Client: The target is the DUF1684 domain-containing protein from Streptomyces, and the binder is a minibinder of 90 residues.
Target sequence: MTSTRPPPRGGRFRGIAATPYDPRWSVPGRFTPYDTGRRSVRVPNADGRERGLALGGELAFELDGRAHTLQVGVEDDGSLWAVFADATSGSTSYRFRFLRPAAPDAEGRTTVDLNRALLPPCAFADHFVCPFPPPGNTLGARVEAGERELR
Starting binder sequence: MTEFEKKFINALKQFENKKDVLRFLDAQLLMLSIFLSSLDEDEADELKEQIDMFRDAIDAYALSDDEELDKQYKKKMAKHKKVLLKIIKQ

Backbone model:
């Protein structure tokens, strides 16, 4: 009885399809800064050009007993950001999403709350510019949480 | 008004409610923050000023419950986003 349809384009947005909050998608994370501090990598952007992405370290966490990492940037206030894809990307979720974990404590502890995953601007229109996930930021899990696609 | 500004404003009008517009704008701010972090200090100063103006318009829009003010703030958002996009695409 189910059907697969591409989302409408060029029409009115009916809203953002976000999952209900599920505490199983909120897990402890551990941030480890890079030894060299900051590392710039070049990533493709949605407009077809490569641009620099300033990364600061690795964020480690577990989902269903399996280890995962994300390469993350660090804001001036210590909060983190990530650009990531997962096993749902390009099918039941948009091609990539953003995450902004809180600043880690002195031991590198923070929360990885995938309920808070955000659609990037490029999910809404093709005239925006967004970085694609850096190497290592494609999670092997199906992240069926957060903002996933336009309805 | 330029073609980009019209497209940006039309995108905002496609949402059914202000809550979804604000979620979209929050993602815009995060993307700009990511891009800002990759720039040299000199390049970052110009971008940061425009990001601040864009954020100010968003904050004013978020606090408004007046339809005419909302239209003015959307025009301000579009103006500053156009400048930001030019800087990012260079």
């Amino acid at each position: 009885m189910t059907s697969t349809r591409p989302p409408p384009r060029g029409g009115r947005f009916r809203g953002i399809a976000a999952t209900p909050y599920d505490p199983r998608w909120s897990v402890p994370g551990r941030f480890t800064p890079y030894d060299t501090g900051r590392r710039s990598v070049r990533v493709p952007n949605a407009d077809g050009r490569e641009r620099g992405l300033a990364l600061g370290g690795e964020l480690a966490f577990e989902l269903d007993g399996r280890a995962h990492t994300l390469q993350v940037g660090v804001e001036d206030d210590g909060s983190l950001w990530a650009v990531f894809a997962d096993a749902t990307s390009g099918s039941t979720s948009y091609r990539f999403r953003f995450l902004r974990p809180a600043a880690p404590d002195a031991e590198g502890r923070t929360t990885v709350d995938l309920n808070r995953a955000l659609l990037p601007p490029c999910a809404f229109a093709d005239h925006f510019v967004c970085p694609f996930p850096p190497p290592g930021n494609t999670l092997g899990a199906r992240v069926e949480a957060g903002e996933r696609e336009l309805r | 008004m330029t073609e980009f500004e019209k497209k940006f404003i039309n995108a905002l009008k496609q949402f059914e409610n202000k809550k979804d517009v604000l979620r979209f704008l929050d993602a815009q701010l995060l993307m700009l923050s990511i891009f800002l972090s990759s720039l040299d200090e000199d390049e970052a100063d110009e971008l940061k000023e425009q990001i601040d103006m864009f954020r100010d318009a968003i904050d004013a829009y978020a606090l408004s419950d007046d339809e005419e003010l909302d239209k003015q703030y959307k025009k301000k958002m579009a103006k500053h986003k156009k400048v930001l996009l030019k800087i990012i695409k260079q």
All structures here are computed, not measured, and each verdict on binding reflects how favorably a structure prediction model rates that variant's interface.

Client: With the starting design as the parent, the first trial is p.Met31Glu, in the middle of the binder's helix 2. What does it do?

Consultant: It is predicted to be strongly damaging, so the parent stays as it is. In the parent, Met31 lies against the target's Phe98, Pro121 and Cys130. With Glu31 the model no longer settles on a reliable placement, so its new contacts can't be read. The likely reason is charge: a carboxylate is poorly suited to a largely nonpolar patch that welcomes methionine.

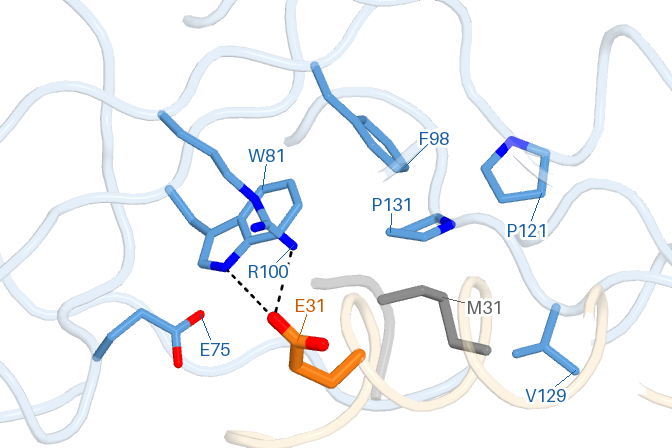
Close-up of p.Met31Glu, with the old side chain in gray, the new one in orange and target residues including Phe98, Pro121 and Val129 in blue. Only one of the repeated predictions is pictured each time, with dashes for its possible hydrogen bonds; the text goes by what most predictions agree on, which may be fewer bonds.

Client: The next trial is p.Lys89Arg, in the tail after helix 5. How does swapping one positive side chain for another turn out?

Consultant: It is computed to be tolerated, with no real change, and the parent is kept. Lys89 bonds through its own backbone to the target's Arg49 and rests on Val129. Arg89 keeps both contacts, and its side chain adds a hydrogen bond to the backbone of His127. That extra bond brings no predicted gain, perhaps because the charge and the existing contacts are already in place.

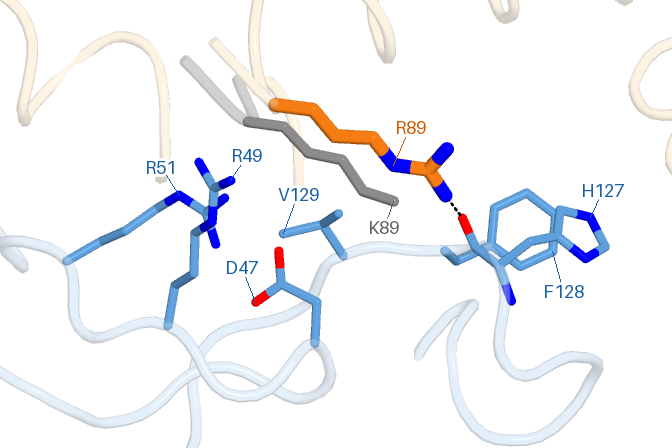
Close-up of p.Lys89Arg, with target residues Arg49, His127 and Val129 among those drawn.

Client: And p.Leu85Ile, on helix 5?

Consultant: The modelled interface neither improves nor deteriorates appreciably, so the parent stands. Leu85 touches the target's Val129, while Ile85 has no lasting contact with the target. Since losing that contact costs so little, it probably contributes little to the predicted binding.

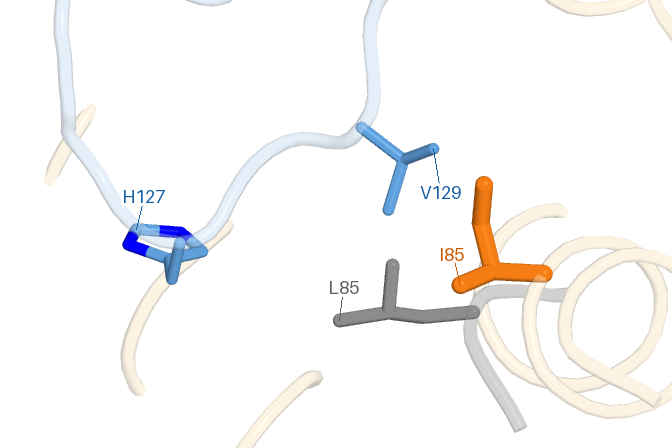
Close-up of p.Leu85Ile, with target residues His127 and Val129.

Client: Back on helix 2, the trial is p.Phe35Leu, which removes an aromatic ring. Does that matter?

Consultant: Hardly: the calculation rates it level with the parent, which is retained. Phe35 lies against the target's Arg51, whereas Leu35 rests on Val129 instead. A backbone hydrogen bond from the binder's Ile88 to Arg51 also disappears. Either side chain finds a nonpolar or partly nonpolar surface to cover, which may be why the ring is dispensable.

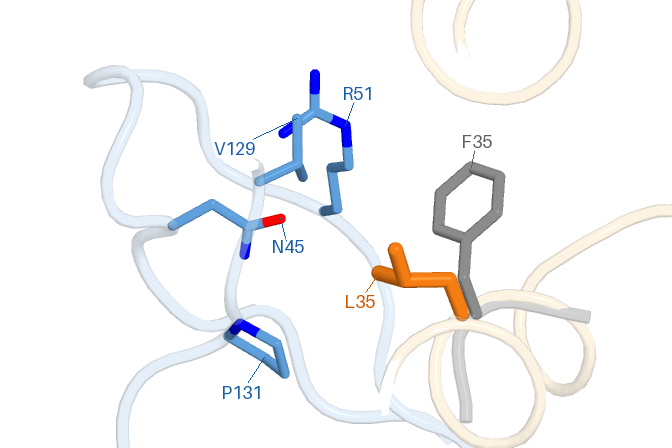
Close-up of p.Phe35Leu, with target residues Arg51, Val129 and Pro131 among those drawn.

Client: One position earlier is p.Ile34Leu, a change of shape with no change in polarity. What is the verdict?

Consultant: It is disfavored by the calculation, and the parent remains. Ile34 sits against the target's Trp81. Leu34 keeps that contact and adds Glu75, but the whole binder shifts. Leu30 then loses Phe98, Leu85 loses Val129, and Ile88 loses its backbone bond to Arg51. The side chains are equally greasy, so the branched shape of isoleucine probably fits better here.

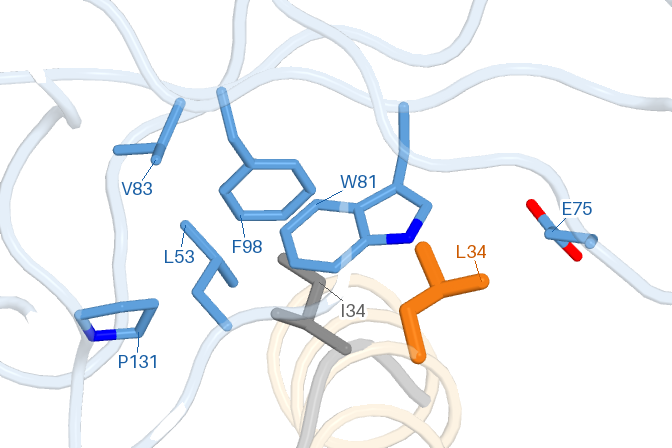
Close-up of p.Ile34Leu, with target residues Glu75, Trp81 and Phe98 among those drawn.

Client: Next is p.Gln28Met, also on helix 2, trading a polar side chain for a nonpolar one. How does it fare?

Consultant: It is predicted to be advantageous, so Met28 is carried forward in a new parent. Gln28 packs against the target's Pro121 and Phe128, yet Met28 only grazes Pro121, so its own contacts don't explain the gain. Elsewhere, Ala11 reaches Phe13, Asp20 bonds to the backbone of Ile16, and Ser38 meets Leu53, while Leu85, Ile88 and Lys89 each lose a contact. A nonpolar side chain may simply be more at home beside proline and phenylalanine.

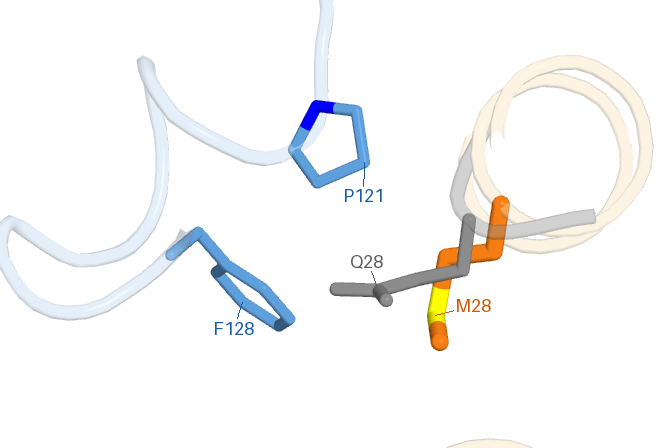
Close-up of p.Gln28Met, with target residues Pro121 and Phe128.

Client: On the parent with Met28, the trial is p.Ser33Thr, which keeps the hydroxyl and adds a methyl group. What follows?

Consultant: The modelled interface improves again, and the parent now carries both Met28 and Thr33. Ser33 makes only slight contact with the target's Glu75, while Thr33 packs against it properly. The pose also shifts: Ala11 gains Phe128 and Ala27 gains Pro121, but Phe4 and Phe8 lose their contacts with His127 and Phe128. Threonine plausibly helps by filling more space while staying polar near an acidic residue.

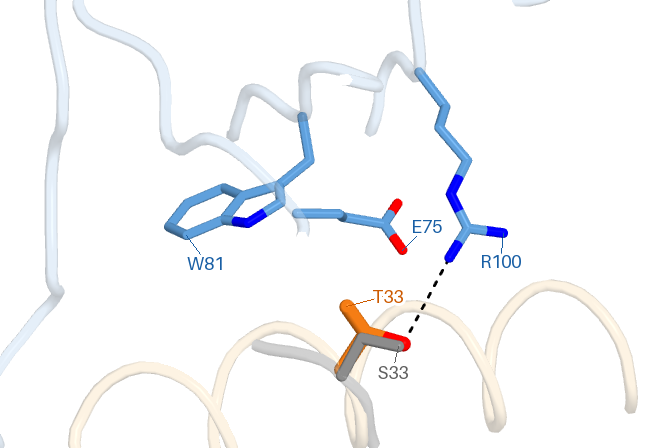
Close-up of p.Ser33Thr, with target residues Glu75, Trp81 and Arg100.

Client: The same position is then tried as p.Thr33Ile, which gives up the hydroxyl. Is that better still, or not?

Consultant: It is computed to be unfavorable, so Thr33 stays. Ile33 still packs against the target's Glu75. Around it, Phe4, Phe8 and Ser38 pick up contacts, while Ala11, Phe15 and Met28 lose theirs with Phe128, Ile16 and Pro121. With the size nearly the same, the missing hydroxyl is the likeliest problem: a purely nonpolar side chain suits an acidic neighbor less well.

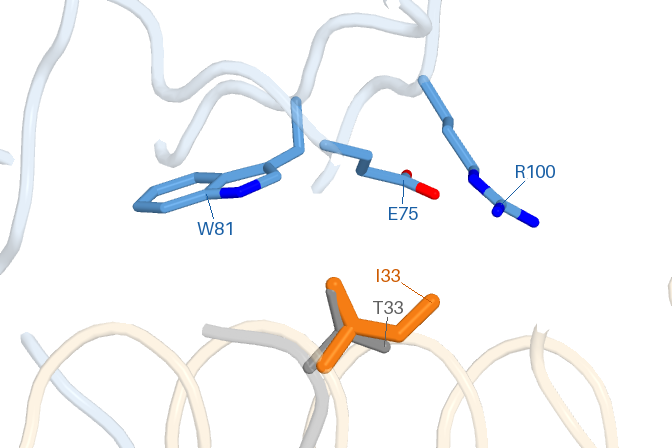
Close-up of p.Thr33Ile, with target residues Glu75, Trp81 and Arg100.

Client: Near the start of helix 2, the trial is p.Asp20Glu. The charge is kept and the side chain grows longer. Does the model accept it?

Consultant: No, it is strongly disfavored, and the parent is unchanged. Asp20 packs against the target's Ile16, but Glu20 holds no steady contact with the target. Lys7 also loses His127, Ala11 loses Phe128, and Gln14 loses its backbone-to-backbone bond with Phe13. As the charge is the same, the added length is the probable culprit.

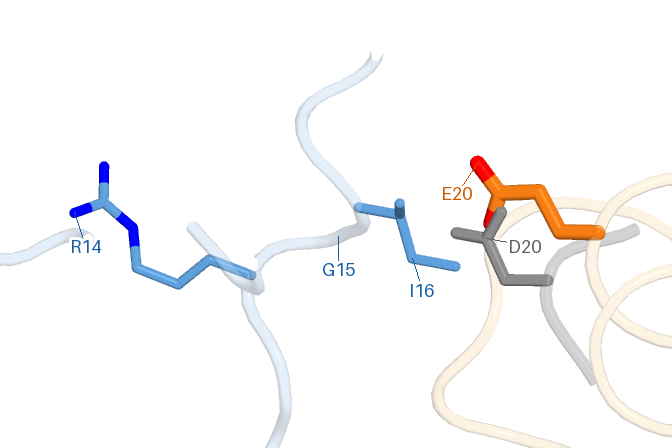
Close-up of p.Asp20Glu, with target residues Arg14, Gly15 and Ile16.

Client: Further along helix 2 is p.Asp26Thr, which removes a negative charge. What changes?

Consultant: Very little: it is predicted to be tolerated, and the parent is retained. Both Asp26 and Thr26 only brush the target's Leu118, and the one other difference is that Phe15 loses Ile16. A position so lightly engaged probably has little say in binding.

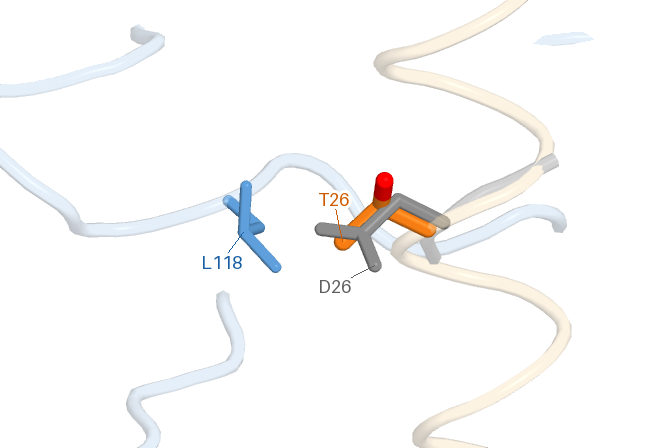
Close-up of p.Asp26Thr, with target residue Leu118.

Client: Moving to helix 1, the trial is p.Ala11Val, a modest increase in nonpolar bulk. How is it rated?

Consultant: It is favored by the calculation, and Val11 joins Met28 and Thr33 in the parent. Both alanine and valine pack against the target's Phe128, and Phe15 gives up Ile16. The larger side chain can cover more of the phenylalanine, which is a reasonable explanation for the gain.

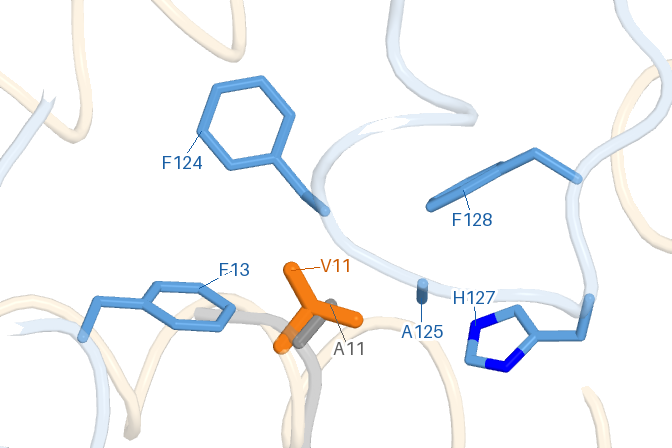
Close-up of p.Ala11Val, with target residues Phe13, Phe124 and Phe128 among those drawn.

Client: With that parent, p.Lys19Asp reverses a charge at the start of helix 2. Does it register?

Consultant: Yes, as a strongly damaging change, so Lys19 is kept. Neither Lys19 nor Asp19 has a steady contact with the target. Phe4, Met28 and Met31 gain Phe128, while Lys7 loses His127, Val11 loses Phe128 and Met31 loses Pro131. These mixed changes don't account for so large a drop, and the cause remains open.

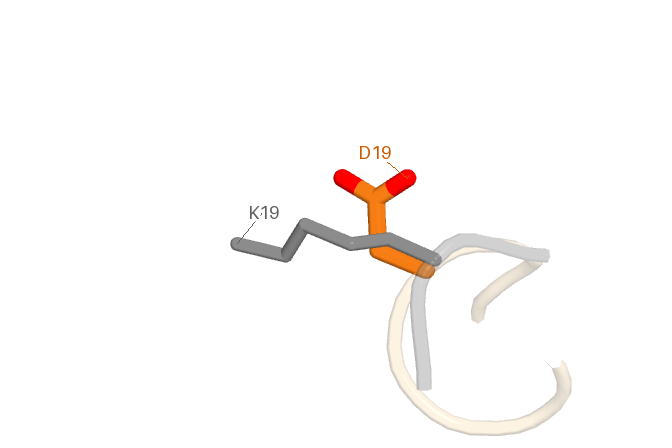
Close-up of p.Lys19Asp, with no target residue close enough to be drawn.

Client: Position 35 comes up again as p.Phe35Tyr, which keeps the ring and adds a hydroxyl. What is the result?

Consultant: The rating is essentially that of the parent, which stays. In this parent Phe35 packs against the target's Val129 and Pro131, whereas Tyr35 lies on Arg51. Lys48 gains a salt bridge with Asp76, but Ser38 loses its hydrogen bond to the backbone of Gly52. As with leucine earlier, the side chain finds another surface, so this position seems forgiving.

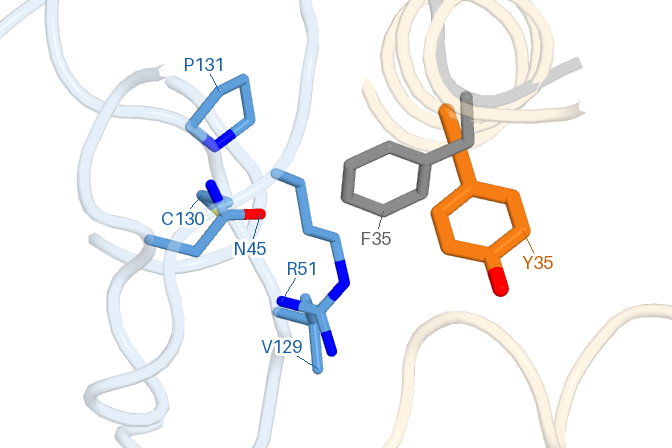
Close-up of p.Phe35Tyr, with target residues Arg51, Val129 and Pro131 among those drawn.

Client: On helix 1, p.Gln14Leu replaces a polar side chain with a nonpolar one of similar size. Does the interface hold up?

Consultant: It deteriorates in the model, and Gln14 is retained. Gln14 packs against the target's Arg12 and Phe13, its side chain bonds to the backbone of Arg12, and its backbone bonds to that of Phe13. Leu14 keeps only the packing on Phe13. Leucine cannot make the side-chain hydrogen bond, which probably explains much of the loss.

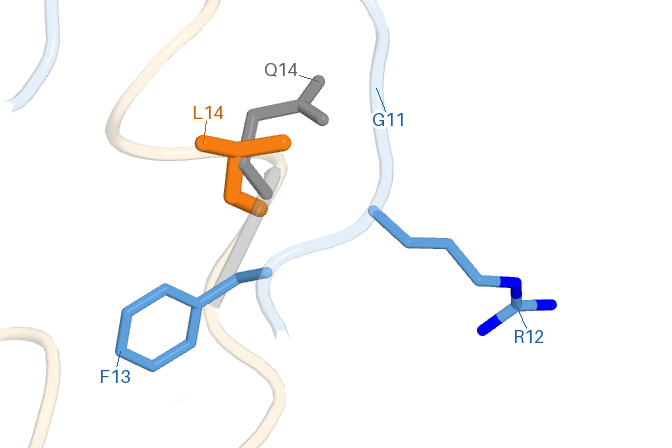
Close-up of p.Gln14Leu, with target residues Gly11, Arg12 and Phe13.

Client: Position 20 returns as p.Asp20Lys, this time reversing the charge. How does that compare with the parent?

Consultant: It is predicted to be strongly damaging, and Asp20 stays. The contact with the target's Ile16 is lost, as it is with glutamate, and the pose shifts. Phe4 and Phe8 gain contacts, while Met28 loses Pro121 and Phe35 loses Val129 and Pro131. Both failed replacements are longer than aspartate, so a short side chain appears to be needed; charge may matter too, but these trials don't isolate it.

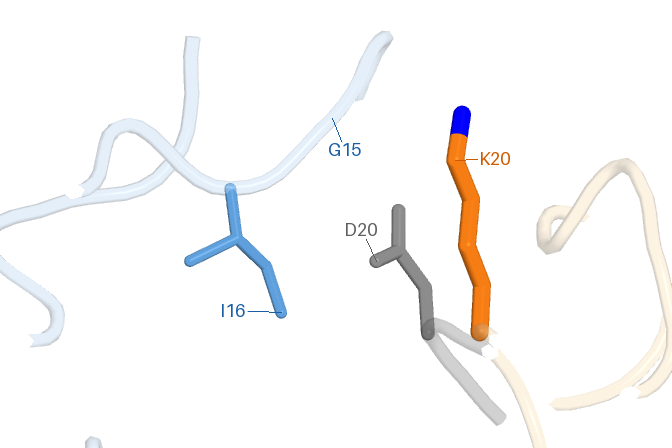
Close-up of p.Asp20Lys, with target residues Gly15 and Ile16.

Client: Which design stands as the best, then?

Consultant: The parent carrying p.Gln28Met, p.Ser33Thr and p.Ala11Val, which is predicted to be far better than the starting design.
Best design sequence: MTEFEKKFINVLKQFENKKDVLRFLDAMLLMLTIFLSSLDEDEADELKEQIDMFRDAIDAYALSDDEELDKQYKKKMAKHKKVLLKIIKQ

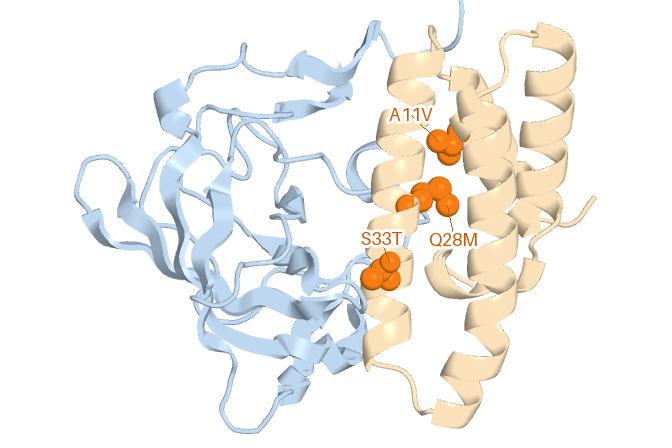
The whole complex, with the target in pale blue, the binder in pale orange and the side chains that differ from the start as orange spheres.

Client: What does this target want from a binder?

Consultant: The predictions favor a mostly nonpolar helix 2, supported by helix 1. Met31 covers the target's Phe98, Pro121 and Cys130, where a negative charge should be avoided. Ile34 sits on Trp81, and even leucine is disfavored there. Methionine is preferred to glutamine at 28, near Pro121, and valine to alanine at 11, against Phe128. Phe24 and Leu30 also cover nonpolar surface, though neither is tested.

Polar side chains matter at particular places. Position 33, beside Glu75, favors threonine over both serine and isoleucine. Position 14 favors glutamine, which bonds to the backbone of Arg12. Position 20, at Ile16, favors aspartate over longer side chains, whether negative or positive. Lys19 is best not turned into aspartate, although the contacts don't say why.

Positions 26, 35, 85 and 89 tolerate the substitutions tried, so they offer freedom for other design needs. Whether any of these designs really binds remains unknown.